# A nanobody against a Verrucomicrobiae DUF3293 protein

A tryptophan sat among the helical residues that this nanobody faced on its target, a DUF3293 domain-containing protein from Verrucomicrobiae. All structures and binding outcomes here were computed predictions, and none came from an assay.

Target sequence: MSHHPAIKPAYYRACFHSDVPLERLPPAFGILTACNPGGGILLPHENHQRKKDLEQQLVSMGHGFMRISGGSRDGRHLEPGCGVWTLDAEALRELGQVWEQDAIFWIADGMVSMIACGDGSRHEVGPLADRWISPSLDQTSGIS

Starting nanobody: EVQLVESGGGLVQAGGSLRLSCVASGIITDLDSMAWYRQPPGNERDWVATIFRKYTGYADSVKGRFTVSRDNAKNTLYLQMNSLEPEDTATYYCWDYKRKIWGQGTLVTVSS

Computed backbone of the complex, before any changes:
Amino acid sequence: MSHHPAIKPAYYRACFHSDVPLERLPPAFGILTACNPGGGILLPHENHQRKKDLEQQLVSMGHGFMRISGGSRDGRHLEPGCGVWTLDAEALRELGQVWEQDAIFWIADGMVSMIACGDGSRHEVGPLADRWISPSLDQTSGIS
Amino acid sequence: EVQLVESGGGLVQAGGSLRLSCVASGIITDLDSMAWYRQPPGNERDWVATIFRKYTGYADSVKGRFTVSRDNAKNTLYLQMNSLEPEDTATYYCWDYKRKIWGQGTLVTVSS
């Protein structure tokens, strides 16, 4: 198993936290964050502003989004992001370069892959179902 | 009616520089989310650069050589192209993401 040199090992273990249940997800979509450009660590308010600006960019381009946070399974280390189903993988990769991200996630046929923003190479991660985390009905019943 | 008009293309030797302009007309009051694309002869249109507010992104092939910018007072988007290579030969187009309009294009030819 070889990892792309520009992608942090933790990305291969990423889990996705969202209020959208797995069964309601589109058949294909990508996930992009604006947080922590170049793998740096920004202050929380800086990442919050970048998150809002990414959301505003998508709206200005005529695209909707789902809020999806990527990070640890327990949710203690998360980066807020956007799930987008109305852009193809290459368009989303281009946005990844605007937001200075090393990679974006692409989901198709229930499988997660990473696309390196620099060279466009694809790296399979694994089944989405193993890493999709949403609140259960026994915790809260709504999708916000 | 809104139009985008590119200019500044031409013939230049490898290693040279050009600055392209894309002037917006009509009721455009901001150039908030704009891009440059290029179409090499006989090929598909390729992404070059995007600007959204203070954020800019570049295709790997042009990083460090090209700079996208804008002047909202003049309703103009710019592409500064330095260290030009023959592979940069293409018709260059500006794109307005919000209004979904293309310019007419300006031809850049880089000779070796």
């Amino acid at each position: 198993m070889s990892h792309h040199p520009a992608i942090k090992p933790a990305y291969y273990r990423a889990c996705f936290h969202s209020d959208v249940p797995l069964e309601r997800l589109p058949p294909a979509f990508g996930i992009l964050t604006a947080c922590n450009p170049g793998g740096g660590i920004l202050l929380p308010h800086e990442n919050h502003q970048r998150k809002k600006d990414l959301e505003q960019q998508l709206v200005s381009m005529g695209h909707g989004f789902m809020r999806i946070s990527g990070g640890s399974r327990d949710g203690r280390h998360l980066e807020p992001g956007c799930g987008v189903w109305t852009l193809d993988a290459e368009a989303l990769r281009e946005l990844g370069q605007v937001w200075e991200q090393d990679a974006i996630f692409w989901i198709a046929d229930g499988m997660v892959s990473m696309i390196a923003c620099g060279d466009g190479s694809r790296h399979e991660v694994g089944p989405l179902a193993d890493r999709w985390i949403s609140p259960s009905l026994d915790q809260t019943s709504g999708i916000s | 009616e809104v139009q985008l008009v590119e200019s500044g293309g031409g013939l230049v030797q490898a290693g040279g520089s050009l600055r392209l302009s894309c002037v917006a007309s009509g009721i455009i009051t901001d150039l908030d989310s704009m891009a440059w694309y290029r179409q090499p002869p006989g090929n598909e249109r390729d992404w070059v650069a995007t600007i959204f507010r203070k954020y800019t992104g570049y295709a790997d092939s042009v990083k460090g050589r090209f700079t996208v910018s804008r002047d909202n007072a003049k309703n103009t988007l710019y592409l500064q192209m330095n260290s030009l290579e023959p592979e940069d030969t293409a018709t260059y187009y500006c794109w307005d993401y919000k209004r979904k309009i293309w310019g007419q294009g300006t031809l850049v030819t880089v000779s070796s």

Numbering ran sequentially along each chain, without an antibody scheme. The tryptophan, target W99, met binder F52 and Y55 in CDR2. The binder's framework also took part: W47 lay against target E94 and Q97, K63 hydrogen-bonded to target Q97, and D60 touched target G118. Each step altered the running best and was compared with it. Substitutions always refer to the binder.

## Step 1: Y55H

Binder Y55 lay against target R50, D53 and W99 and hydrogen-bonded to that aspartate. Histidine was predicted to be strongly deleterious and gave no reliable pose. Its smaller ring probably could not both cover the tryptophan and reach the aspartate.

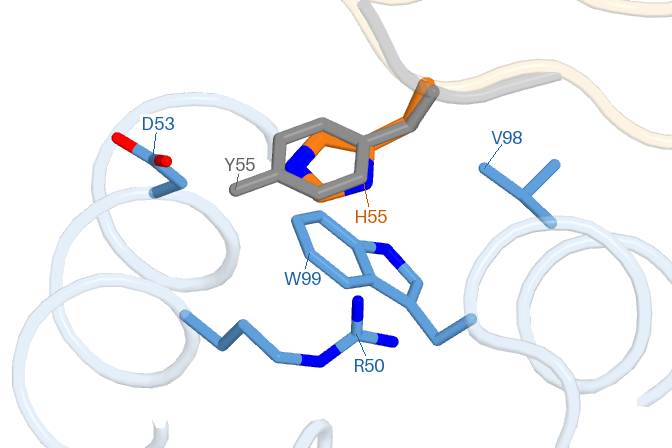
Y55H overlaid on the earlier pose near target R50, D53 and W99, with the old side chain gray, the new one orange and target residues blue. Each close-up shows one of several predicted models, with close polar atoms joined by dashes; the text goes by what most predictions agree on, which may be fewer bonds.

## Step 2: D32N+S33A+R53L+K98N

Binder R53 formed a salt bridge with target D53 and a hydrogen bond to Q56. Binder S33 grazed target Q57, S60 and M61, binder K98 grazed target S60, and binder D32 had no stable contact. Predicted affinity was far lower, and the placement became uncertain. Leucine cannot form the salt bridge, a plausible cause that was never isolated.

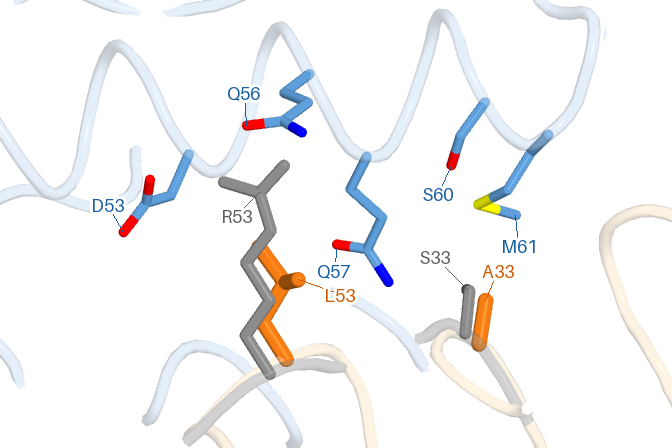
R53L and S33A beside target D53, Q56, Q57, S60 and M61.

## Step 3: K98I

Binder K98, in CDR3, only brushed target S60. Isoleucine was predicted to be neutral and was not kept. It rested against the serine, but neither this contact nor the lost charge seemed to matter much.

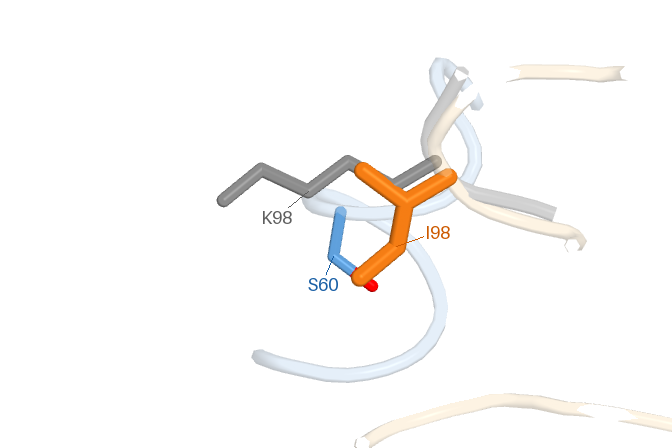
K98I next to target S60.

## Step 4: Y58L

Binder Y58 made marginal contact with target Q97. The leucine variant scored far below the running best, although its backbone hydrogen-bonded to that glutamine. The contacts did not explain the drop.

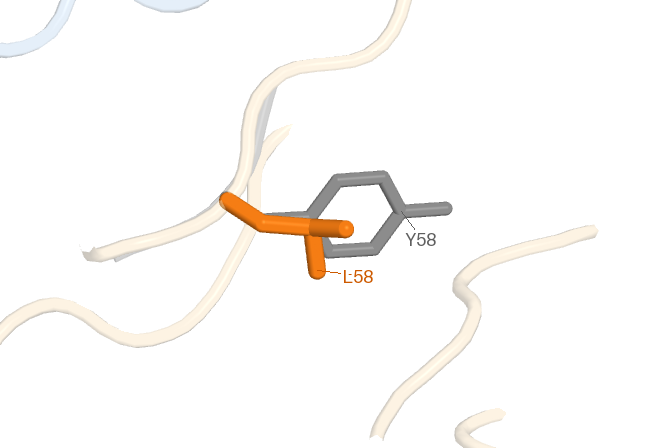
Y58L, with no target residue near enough to be drawn.

## Step 5: G57Y

Binder G57 skimmed target Q97 and V98. With tyrosine, predicted affinity fell steeply and no dependable pose emerged. There may have been no room for a side chain, or CDR2 may have needed glycine's backbone flexibility.

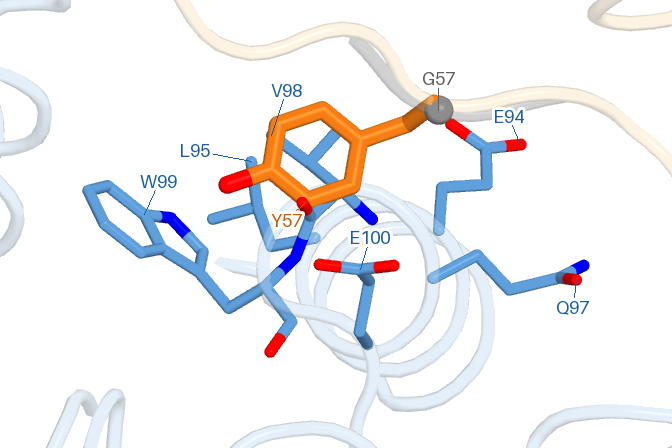
G57Y overlaid on the earlier pose near target E94, Q97, V98 and W99.

## Step 6: Y55I

This step returned to binder Y55, the partner of target R50, D53 and W99. Isoleucine was predicted to be highly deleterious, leaving the complex poorly defined. Hydrophobicity alone apparently could not replace a broad ring tipped with a hydroxyl.

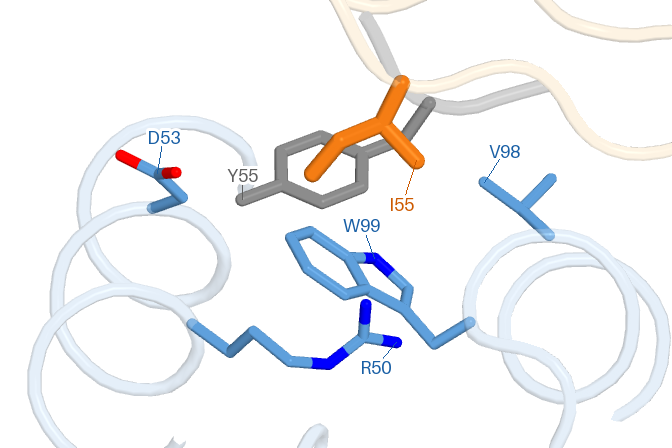
Y55I among target R50, D53, V98 and W99.

## Step 7: S33R+F52L+R53K+T56L

Binder F52 rested on target D53, Q57 and W99, and binder R53 bonded to target D53 and Q56. Binder S33 lightly touched target Q57, S60 and M61, as binder T56 did target Q97 and V98. The combination scored far below the running best and could not be placed reliably. Losing the ring or crowding position 33 might have been responsible, but the effects were inseparable.

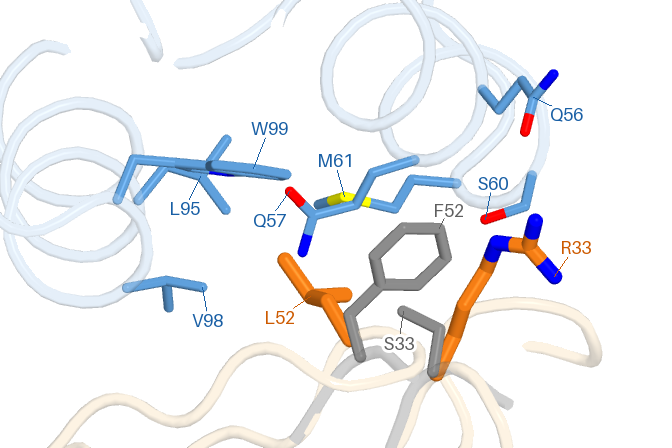
F52L and S33R overlaid on the earlier pose near target Q57, S60, M61 and W99.

## Step 8: T50V

Binder T50 sat against target V98. Valine gave much lower predicted affinity and an uncertain pose. The two side chains are similar in shape, so the hydroxyl probably mattered, though it showed no hydrogen bond to the target.

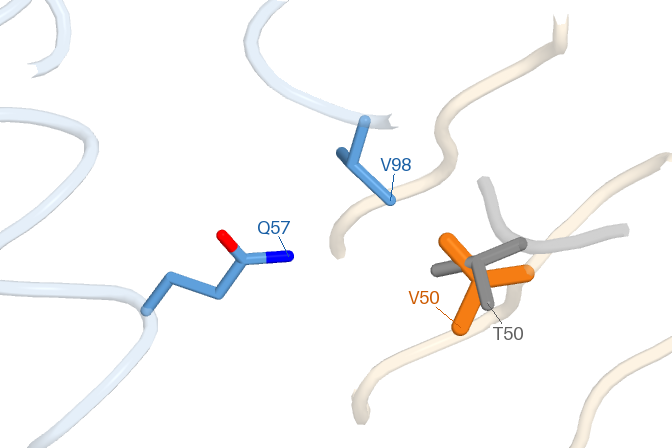
T50V beside target Q57 and V98.

## Step 9: Y55V+T56I+G57L+Y97M

Binder Y55 engaged target R50, D53 and W99, binder T56 and G57 skirted target Q97 and V98, and binder Y97 leaned on target M61. The set was predicted to be strongly deleterious, with no trustworthy placement. This fitted the earlier single substitutions at positions 55 and 57.

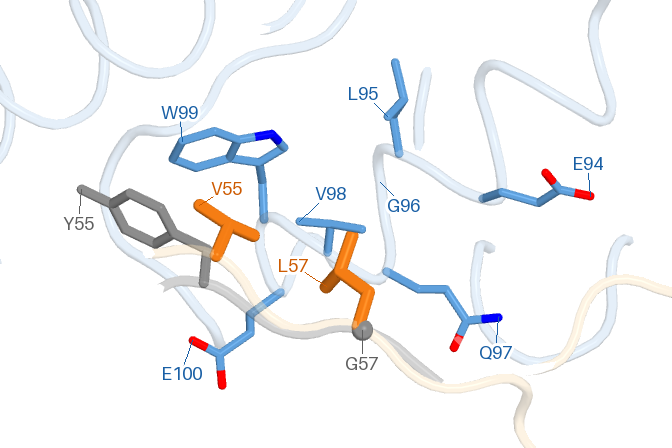
Y55V and G57L overlaid on the earlier pose near target Q97, V98 and W99.

## Step 10: T50N+F52Y+R53P+Y55T

Together, these binder residues contacted target R50, D53, Q56, Q57, V98 and W99. Predicted affinity dropped sharply, and the pose was unresolved. Proline removed the salt-bridging charge and could have strained CDR2, while threonine removed a ring, so several causes were possible.

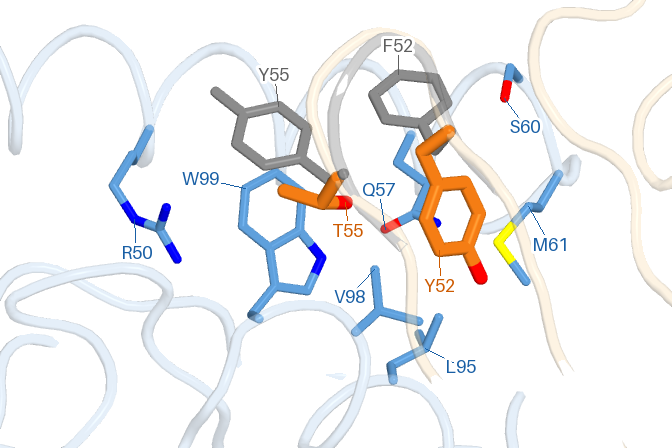
F52Y and Y55T overlaid on the earlier pose near target R50, Q57, V98 and W99.

## Step 11: G57M

Binder G57 lay at the edge of target Q97 and V98. Methionine scored far below glycine and yielded no convincing pose. Even a flexible side chain seemed not to fit.

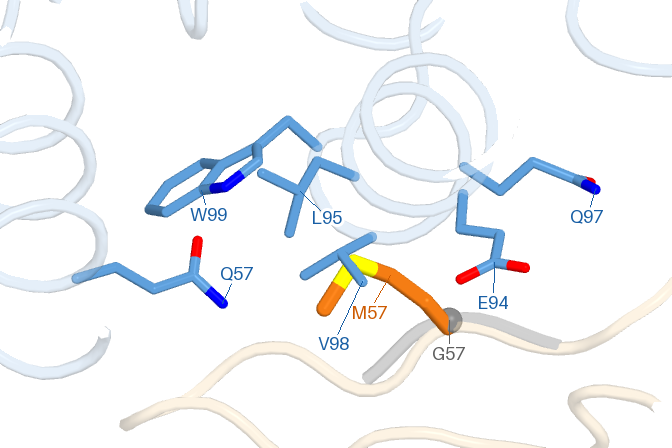
G57M overlaid on the earlier pose near target E94, Q97, V98 and W99.

## Step 12: S33N

Binder S33, in CDR1, hardly reached target Q57, S60 and M61. Asparagine was predicted to be strongly beneficial, and this design became the running best. The new residue hydrogen-bonded to target Q57, while binder K100 lost its bond to the backbone of target M61. The longer amide side chain probably spanned a gap that serine could not.

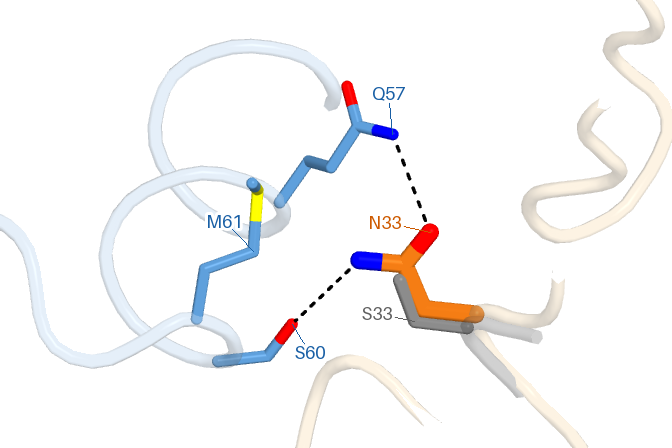
S33N facing target Q57, S60 and M61.

## Step 13: I28V+N33S+Y97M+K98L

Binder N33 hydrogen-bonded to target Q57, binder Y97 touched target M61, and binder K98 brushed target S60. Binder I28 had no lasting contact. Predicted affinity was much lower, with no settled pose. Reverting to serine likely gave up the previous gain, and the other substitutions may have added to the loss.

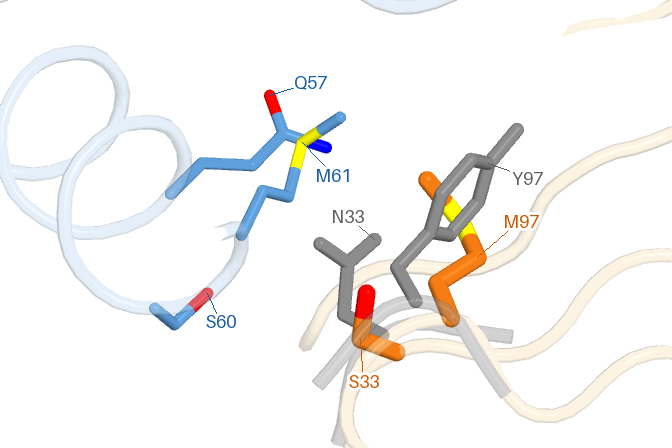
Y97M and N33S near target Q57, S60 and M61.

## Step 14: L31I+M34L+R53K+K98N

Binder L31 and M34 had no consistent target contacts. Binder R53 paired with target D53 and both touched and hydrogen-bonded to target Q56, while binder K98 grazed target S60. The variant scored above the running best and replaced it.

Binder K53 kept the salt bridge and hydrogen bond, and now also lay against target D53. Binder I31 hydrogen-bonded through its backbone to target S60, binder N98 rested on that serine, and binder L34 still made no stable contact. Elsewhere, binder N33 reached target M61, binder F52 reached target Q56, and binder K100 regained its bond. The loops seemed to have seated more closely, though no single substitution could be credited.

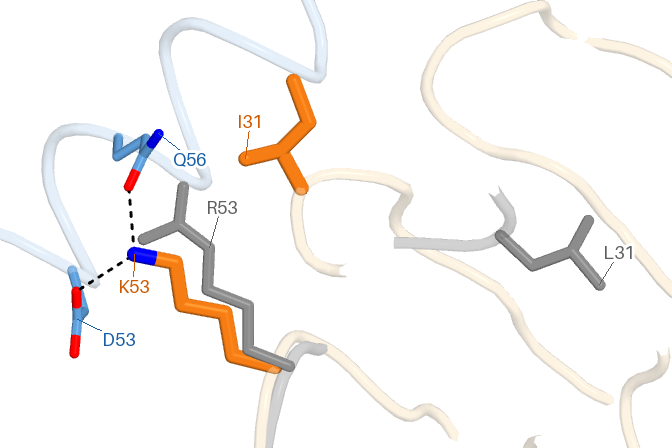
R53K and L31I with target D53 and Q56.

## Step 15: T50I+F52V+Y55E+N98Q

Binder T50 met target V98, binder N98 met target S60, and binder F52 and Y55 covered the patch around target D53 and W99. The changes were predicted to be heavily deleterious, and no firm pose remained. Both rings were gone, and the glutamate may have repelled target D53.

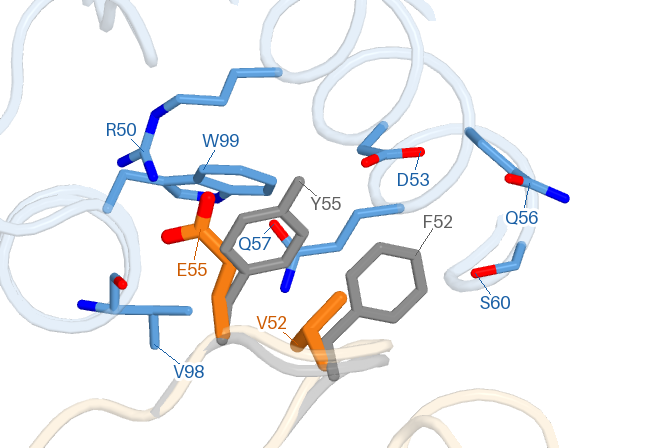
F52V and Y55E overlaid on the earlier pose near target R50, D53, Q57 and W99.

## Step 16: I31V+N33L+Y58A+Y97H

Binder N33 hydrogen-bonded to target Q57 and S60 and lay against Q57 and M61. The backbones of binder I31 and Y58 bonded to target S60 and Q97, respectively, and binder Y97 touched target M61. Predicted affinity was far lower.

Binder L33 touched target M61 and L95 but made no hydrogen bonds. Binder V31 kept the backbone bond, whereas binder A58 scarcely reached target Q97 and binder K100 lost its bond. New hydrogen bonds from binder W47, T50 and H97 to target E94 did not compensate. Losing the amide at position 33 was one likely cause.

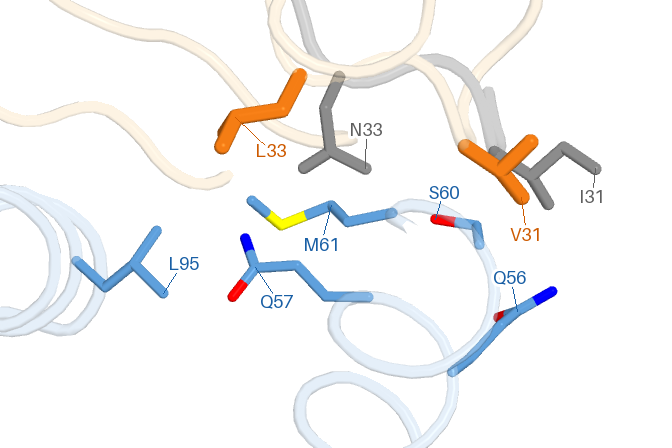
N33L and I31V near target Q56, Q57, S60, M61 and L95.

## Step 17: G57D

Binder G57 had only slight contact with target Q97 and V98. Aspartate scored far below the running best, without a credible pose. Aromatic, aliphatic and acidic replacements had fared alike, suggesting a need for glycine's small size or flexibility.

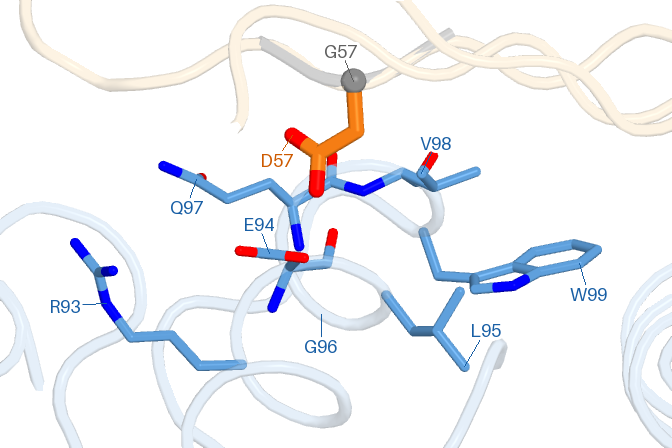
G57D overlaid on the earlier pose near target E94, Q97, V98 and W99.

## Step 18: N98Y

Binder N98 rested against target S60. Tyrosine was predicted to be deleterious. It kept that contact, but binder I31 and N33 lost their hydrogen bonds to the serine, and N33 no longer touched target M61. The bulky ring may have nudged CDR1 away.

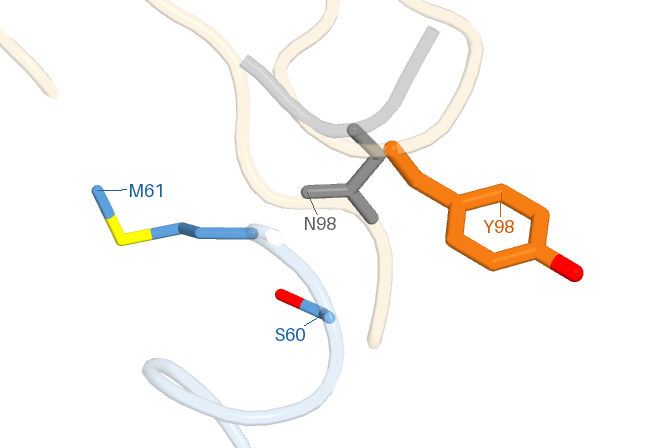
N98Y beside target S60 and M61.

## The final design: L31I+S33N+M34L+R53K+K98N

The overall best came from step 14 and retained S33N from step 12. It scored far above the starting nanobody, with a confidently predicted interface.

Final nanobody: EVQLVESGGGLVQAGGSLRLSCVASGIITDIDNLAWYRQPPGNERDWVATIFKKYTGYADSVKGRFTVSRDNAKNTLYLQMNSLEPEDTATYYCWDYNRKIWGQGTLVTVSS

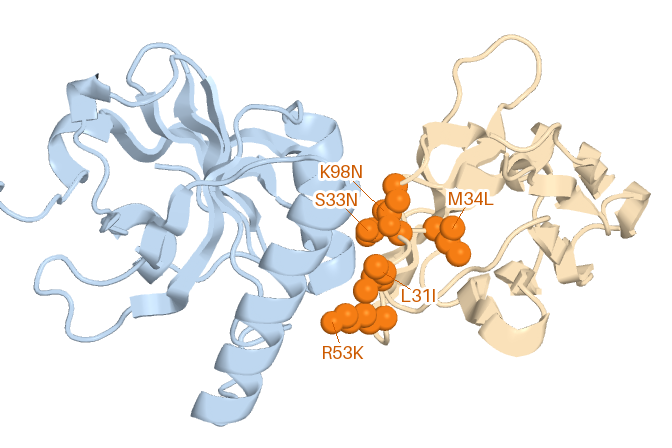
The final complex, with the target pale blue, the binder pale orange and side chains that differ from the start as orange spheres.

## What the target wanted

The predictions favored aromatic binder residues over target W99: tyrosine at 55, which also bonded to target D53, and phenylalanine at 52, although that was never changed alone. Every running best had a positive charge at binder position 53, opposite the same aspartate. They also favored binder T50 against target V98, with glycine at 57 and tyrosine at 58 nearby.

Along target Q57, S60 and M61, asparagine at binder position 33 gave the only isolated gain, with binder I31, Y97, N98 and K100 contacting the same stretch in the final design. The framework contacts were never varied. The changes to avoid, by these predictions, were replacing binder Y55 or Y58, removing the hydroxyl at 50, adding a side chain at 57, and placing a bulky ring at 98.